# Fitting a minibinder to a PPC domain

A methionine lies on one of the target's strands, near a tyrosine and a histidine, offering a surface for a binder's side chains to rest on. The target is a PPC domain-containing protein from Gammaproteobacteria, and the binder is a helical minibinder of 86 residues. All structures and binding effects here are computed, not measured.

Target sequence: MTAATSAYPVAADSHSGHQAANTKEPLILVLKQGENLFESLLRFAREARLQSAALNGLGGLSDITVAYYNLDTKQYQTRLFTGMYELISLNGNISFFENNPFLHIHAALGSKDYSVYGGHIMDATVNPSAEITLIPLPGRIERAYDEVTGLKIMCPIK

Starting binder: NQKLDFIARWKQSLRKVVAAGASDDTFEIVAGRINNMINFLLGPPEQEAVRRKAQAVVDNPDLTVAQKEAELEKLLDELARIVRAQ

The two are predicted to dock like this:
Amino acid sequence: MTAATSAYPVAADSHSGHQAANTKEPLILVLKQGENLFESLLRFAREARLQSAALNGLGGLSDITVAYYNLDTKQYQTRLFTGMYELISLNGNISFFENNPFLHIHAALGSKDYSVYGGHIMDATVNPSAEITLIPLPGRIERAYDEVTGLKIMCPIK
Amino acid sequence: NQKLDFIARWKQSLRKVVAAGASDDTFEIVAGRINNMINFLLGPPEQEAVRRKAQAVVDNPDLTVAQKEAELEKLLDELARIVRAQ
């Protein structure tokens, strides 16, 4: 793996000792303060030649753009949450749409008064850190445009 | 419009990324972020057009770092116009 300047993998040690460095085991990415969430994930996915993955995580984020999909208009409406929030829960996956990575991320955000907001995440800055479990999946997961919903939906298994 | 504000902030984010030091993969990653954003903002015909333009900037060996940044900022302006027309 080519070293990223900021994000770095922290893998659980394999006690088998016989595995090639190229294992498909889950790992934790530690993202540092000031990193862009999407930039860091895309950089790791590119460097690791990742085909697909499941994601979950926790930590802190700031300046988060959260979105809600309006089925009537088939458009996202967005809201900027300025300042720092607890990243209570990040859930997502990495797949492909027309030969390009597709990062799909939703999150729950805790405010300083303990209210919770959330939705689809369009952009966010890591602050003070984020710990993301990444679970590589076999093969490339494809998405296709669905005219009924206006969304790019994972292709069904035949 | 909050989507237009989001795109405008993205221009500032691009400047910060470049100011922190452009490497060989900086613009590949920026194009990837643009592509991921348009996965959700645009339908397929418009998405393909924007994606192609972003990749053409990244792949152009004749552009300097400053020129690539400027071209991607212009593309973000175009994206804002497309989103406004929706």

That methionine is M122. Each mutant is compared with the reference, meaning the best binder so far.

## 1. F6Y and F40M

Binder F6, on helix 1, rests against target T65, M122 and D123, while F40, on helix 2, meets target Y76, H120 and M122. Carrying F6Y and F40M, the design is probably a far weaker binder than the reference.

Both replacements keep those partners, but binder N36 loses its hydrogen bond to the target's L103 backbone. Either substitution could be responsible.

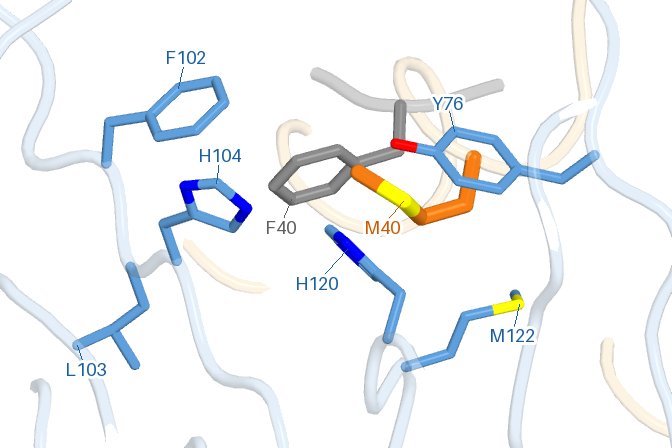
F40M among target Y76, H120 and M122, with the old side chain gray, the new one orange and target residues blue. Each close-up shows one of several predicted models, with close polar atoms joined by dashes; the text goes by what most predictions agree on, which may be fewer bonds.

## 2. A54L

Binder A54, on helix 3, has no lasting contact with the target. For the A54L variant, predicted binding is weaker than the reference's.

Leucine makes no steady contact either, so the contacts leave this loss unexplained.

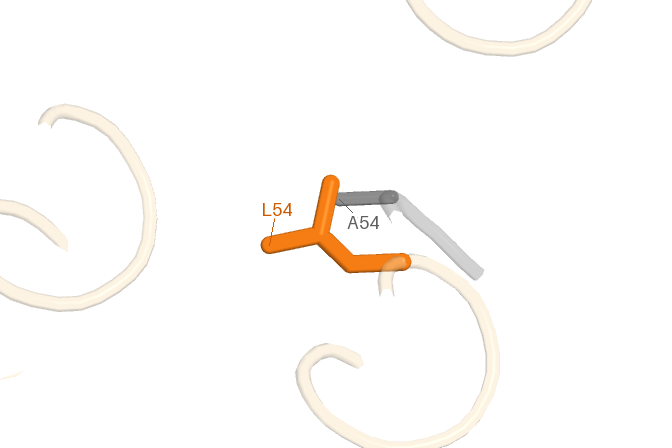
A54L, with no target residue close enough to draw.

## 3. N39Q and Q47A

Binder N39, on helix 2, grazes target F102 and K152, and Q47, on helix 3, hydrogen-bonds to that lysine. The variant with N39Q and Q47A should bind much less tightly than the reference.

The longer Q39 settles against F102 and K152, but alanine cannot keep the hydrogen bond. That loss may outweigh the added packing, though neither substitution is tested alone.

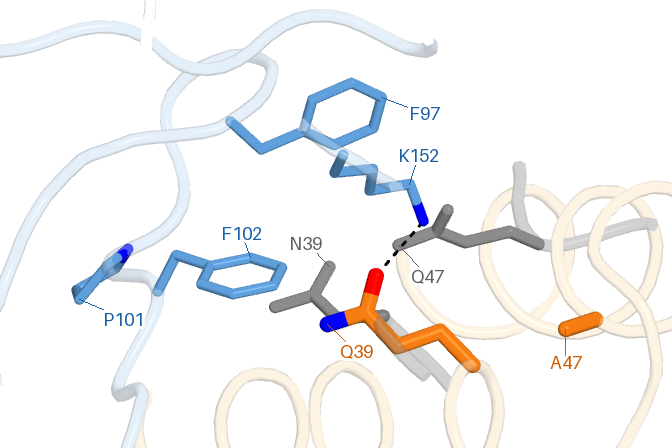
N39Q and Q47A near target F102 and K152.

## 4. F6H

Binder F6 lays its ring on target T65, M122 and D123. The thing to know about F6H is that it greatly weakens the modelled interaction.

Histidine keeps these neighbours and even hydrogen-bonds to T65. A smaller, more polar ring may be a poor replacement for phenylalanine's nonpolar surface.

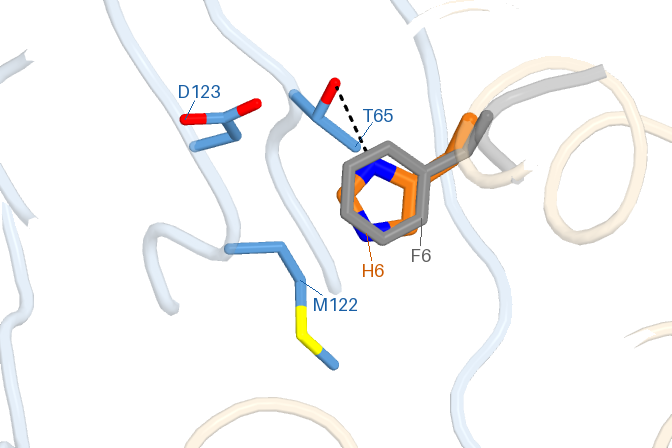
F6H beside target T65, M122 and D123.

## 5. R33H and R51N

Binder R33, on helix 2, lies against target N36, E39 and L42 and forms salt bridges with E39 and D123. Binder R51, on helix 3, skims target N100. With R33H and R51N, binding is probably far weaker than the reference's.

No reliable bound arrangement emerges, so there are no new contacts to interpret.

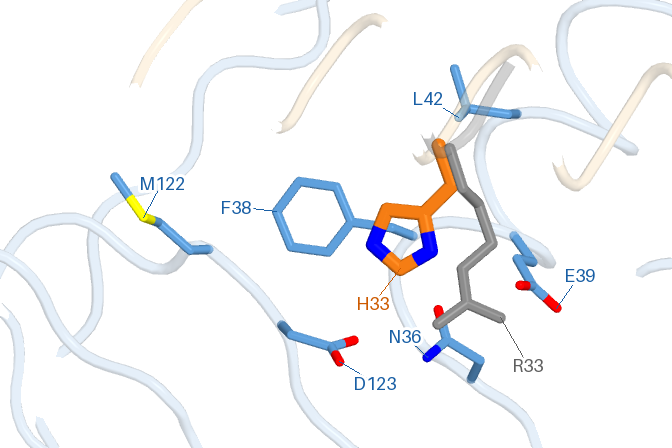
R33H with target N36, E39, L42 and D123.

## 6. R33H

Here only binder R33, the bridge between target E39 and D123, changes. With R33H alone, computed binding is far weaker than the reference's.

Histidine touches target F38 and hydrogen-bonds to E39, but the salt bridges vanish. Shorter and mostly neutral, it seems ill suited to linking these acids.

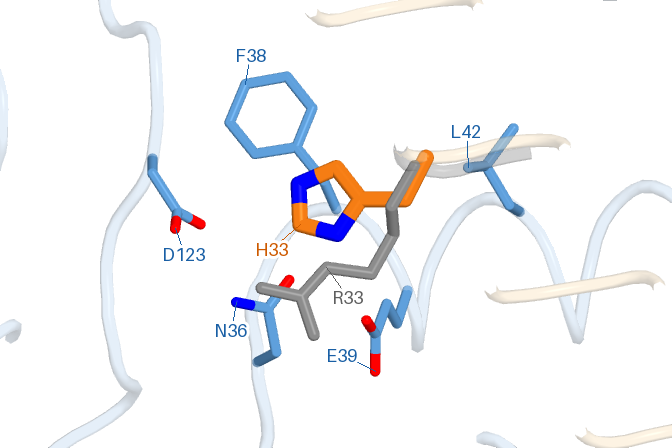
R33H near target F38, E39 and D123.

## 7. E28N and I29F

On binder helix 2, E28 leans on target R46, and I29 nestles among target E39, L42 and R43. The variant with E28N and I29F should bind far less tightly than the reference.

Its placement on the target is uncertain. The ring may crowd the target's helix, or the lost negative charge may matter beside R46.

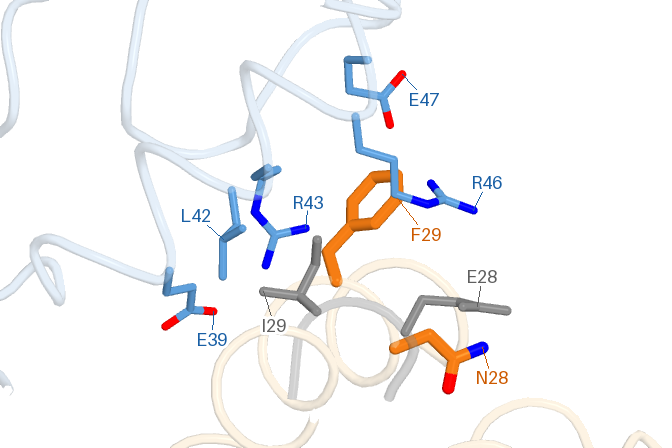
I29F and E28N laid onto the earlier design's pose, near target L42, R43 and R46.

## 8. N36R and R51Y

Binder N36, on helix 2, hydrogen-bonds to the target's L103 backbone, while binder R51 brushes target N100. Together, N36R and R51Y are predicted to weaken the interaction sharply.

R36 bonds to the backbones of target L103 and M122, and Y51 grazes target F97. The binder shifts, however, and its F6 leaves target M122 and D123. Accommodating the long arginine may be the cause, though Y51 could contribute.

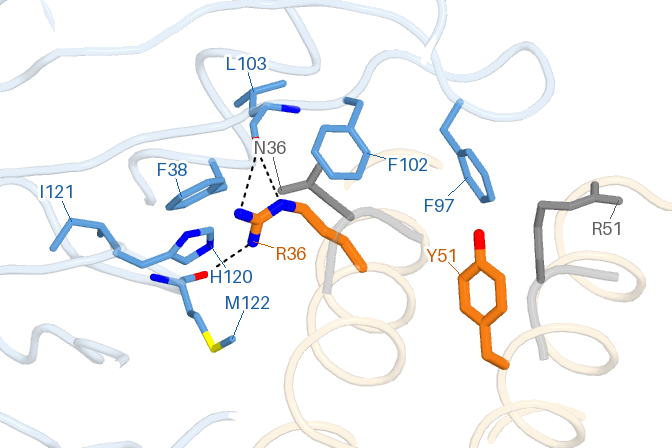
N36R and R51Y with target F38, F97, L103 and M122.

## 9. R33T

Binder R33 pairs its positive charge with target E39 and D123. Carrying R33T, the design probably binds far more weakly than the reference.

Threonine scarcely reaches target E39 and L42 and forms no salt bridge. As with histidine, the likely problem is lost length and charge.

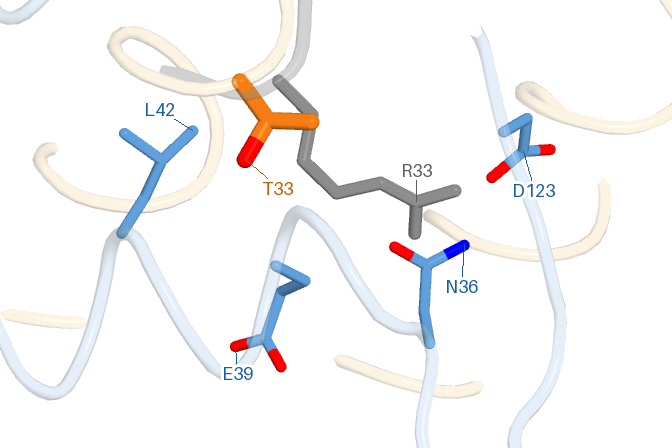
R33T near target E39, L42 and D123.

## 10. F40Y and E48M

Binder F40 sits against target Y76, H120 and M122, while E48, on helix 3, has no steady target partner. For the variant with F40Y and E48M, predicted binding is stronger, and it becomes the reference.

Y40 keeps the ring's contacts, adds target F102 and hydrogen-bonds to the L103 backbone. Binder Q2 now bonds to target T78, and binder F6 trades M122 and D123 for that threonine. Tyrosine's hydroxyl plausibly anchors the ring, but E48M may share the credit.

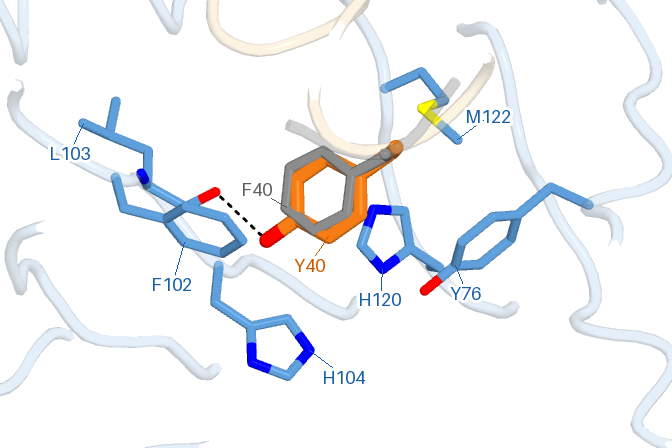
F40Y among target Y76, F102, L103, H120 and M122.

## 11. F6L and R9K

On binder helix 1, F6 now rests on target T65 and T78, and R9 just brushes T65. The variant with F6L and R9K should bind much less tightly than the reference.

L6 contacts target T65, M122 and D123. K9 bonds to the target's D63 backbone and pairs with D123, while binder R33 loses its bridge to target E39. Lysine may disturb that charge network, or the aromatic ring may be missed.

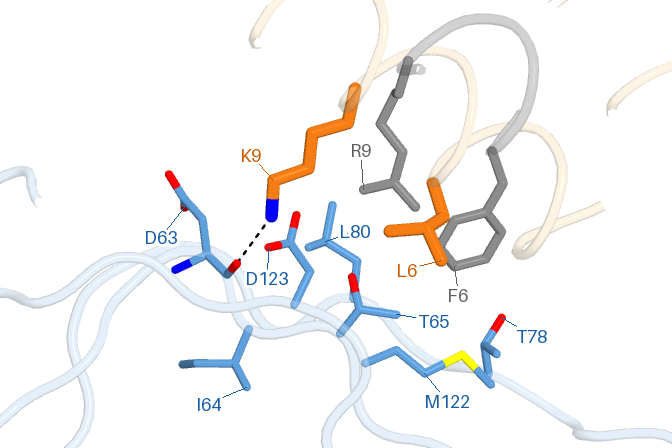
F6L and R9K near target D63, T65, T78 and D123.

## 12. L76F

Binder L76, on helix 4, makes no persistent target contact. The point about L76F is that it strengthens the predicted interaction, making this mutant the reference.

F76 has no steady partner either, although binder Q55 gains a hydrogen bond to target N100. The larger ring might adjust how the binder's helices pack, but the contacts offer no direct explanation.

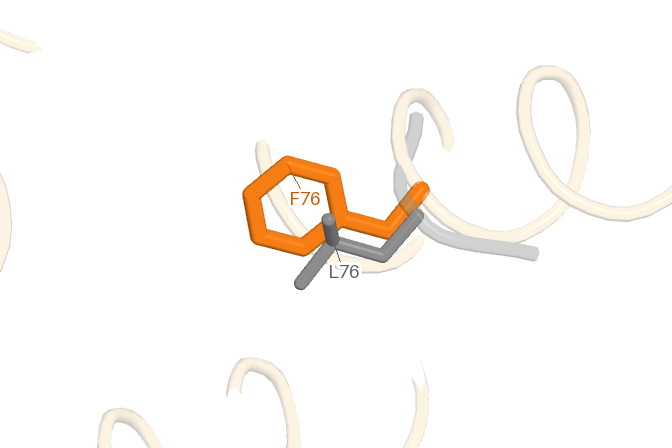
L76F, with no target residue near enough to show.

## 13. D25E and E73D

Binder D25, on helix 2, forms a salt bridge with target R46, while E73, on helix 4, has no stable target contact. Carrying D25E and E73D, the design probably binds about as well as the reference, which stays.

E25 loses the bridge and approaches the similarly charged target E47, and D73 remains unengaged. This particular bridge appears dispensable.

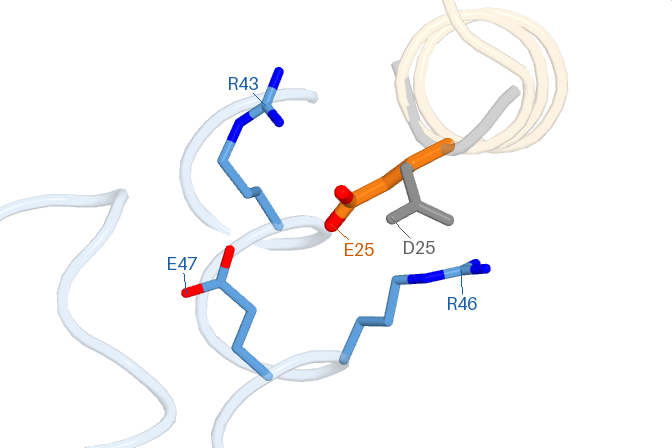
D25E beside target R43, R46 and E47.

## 14. Y40F and Q47P

Binder Y40 hydrogen-bonds to the target's L103 backbone, and binder Q47 to target K152. With Y40F and Q47P, computed binding is far weaker than the reference's.

F40 still packs, but those bonds disappear and the binder shifts. Proline can also distort a helix, so the missing hydroxyl cannot be singled out.

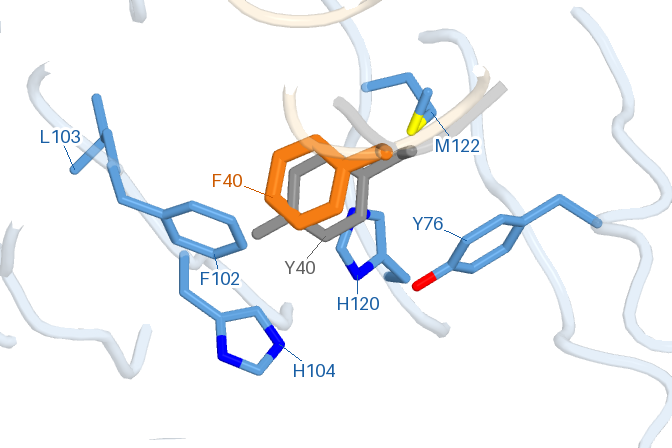
Y40F among target Y76, F102, L103 and H104.

## 15. D25E and L42M

Binder D25 pairs with target R46, and binder L42, in a loop, lightly touches target K152. The variant with D25E and L42M should bind about as well as the reference, and is not kept.

This time E25 retains the bridge, though it again nears target E47, and M42 only grazes K152. Both conservative changes seem tolerated.

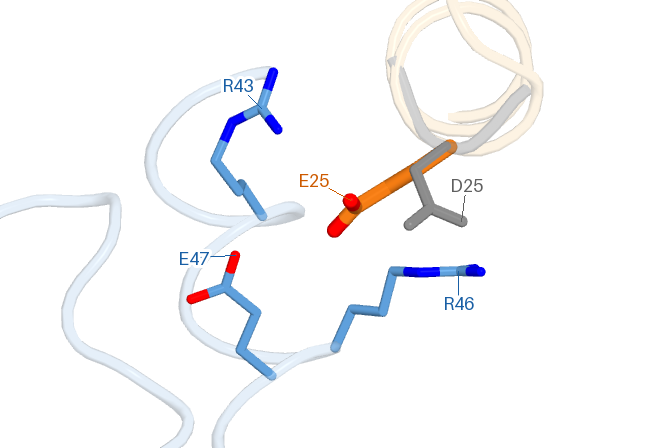
D25E near target R43, R46 and E47.

## 16. N35Q

Binder N35, on helix 2, makes glancing contact with target N100. N35Q is expected to leave the interaction essentially alone, and the reference stands.

Glutamine finds no steady partner, and binder P44 and Q55 lose their contacts with target Y145 and N100, suggesting that these contribute little.

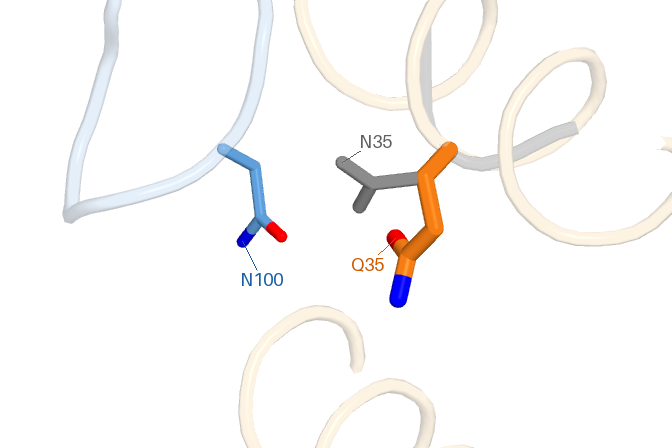
N35Q beside target N100.

## 17. Y40R

Binder Y40 fits against target Y76, F102, H120 and M122 while bonding to the L103 backbone. Carrying Y40R, the design is probably a far weaker binder than the reference.

Arginine touches target F38, F102 and M122 and bonds to the I121 and M122 backbones, but gives up Y76, H120 and L103. A flexible, charged chain apparently cannot replace the ring's fit.

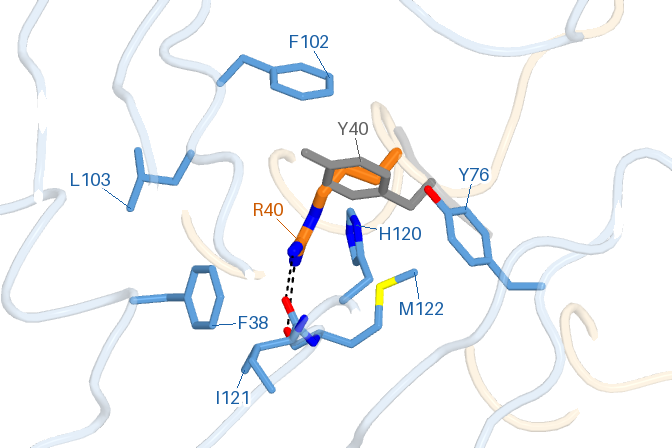
Y40R among target F38, Y76, F102, I121 and M122.

## What this target wants

The best design is mutant 12, carrying F40Y, E48M and L76F, and it is predicted to bind far better than the start, with a confidently modelled interface.

Final binder: NQKLDFIARWKQSLRKVVAAGASDDTFEIVAGRINNMINYLLGPPEQMAVRRKAQAVVDNPDLTVAQKEAELEKLFDELARIVRAQ

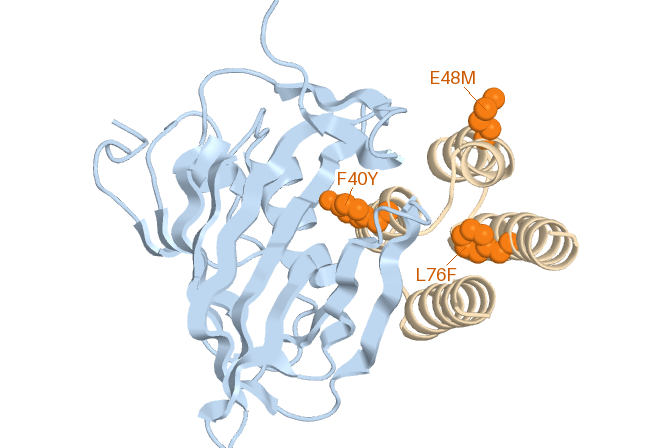
The final complex, with the target pale blue, the binder pale orange and side chains that differ from the start as orange spheres.

The predictions favor an interface built around binder helix 2. Position 33 wants a long, positive arginine between target E39 and D123. Position 40 suits an aromatic ring against target Y76, H120 and M122, probably tyrosine for its bond to the L103 backbone. Phenylalanine is favored at binder position 6 and, away from the interface, at 76.

Evidence from paired substitutions also favors keeping a compact hydrophobic side chain at binder position 29 and hydrogen-bonding amides at 36 and 47, while positions 25, 35, 42 and 73 tolerate conservative changes. The predictions argue against shortening binder R33, or placing histidine at 6, arginine at 40 or leucine at 54. They also caution against chasing new hydrogen bonds at the expense of existing packing and salt bridges.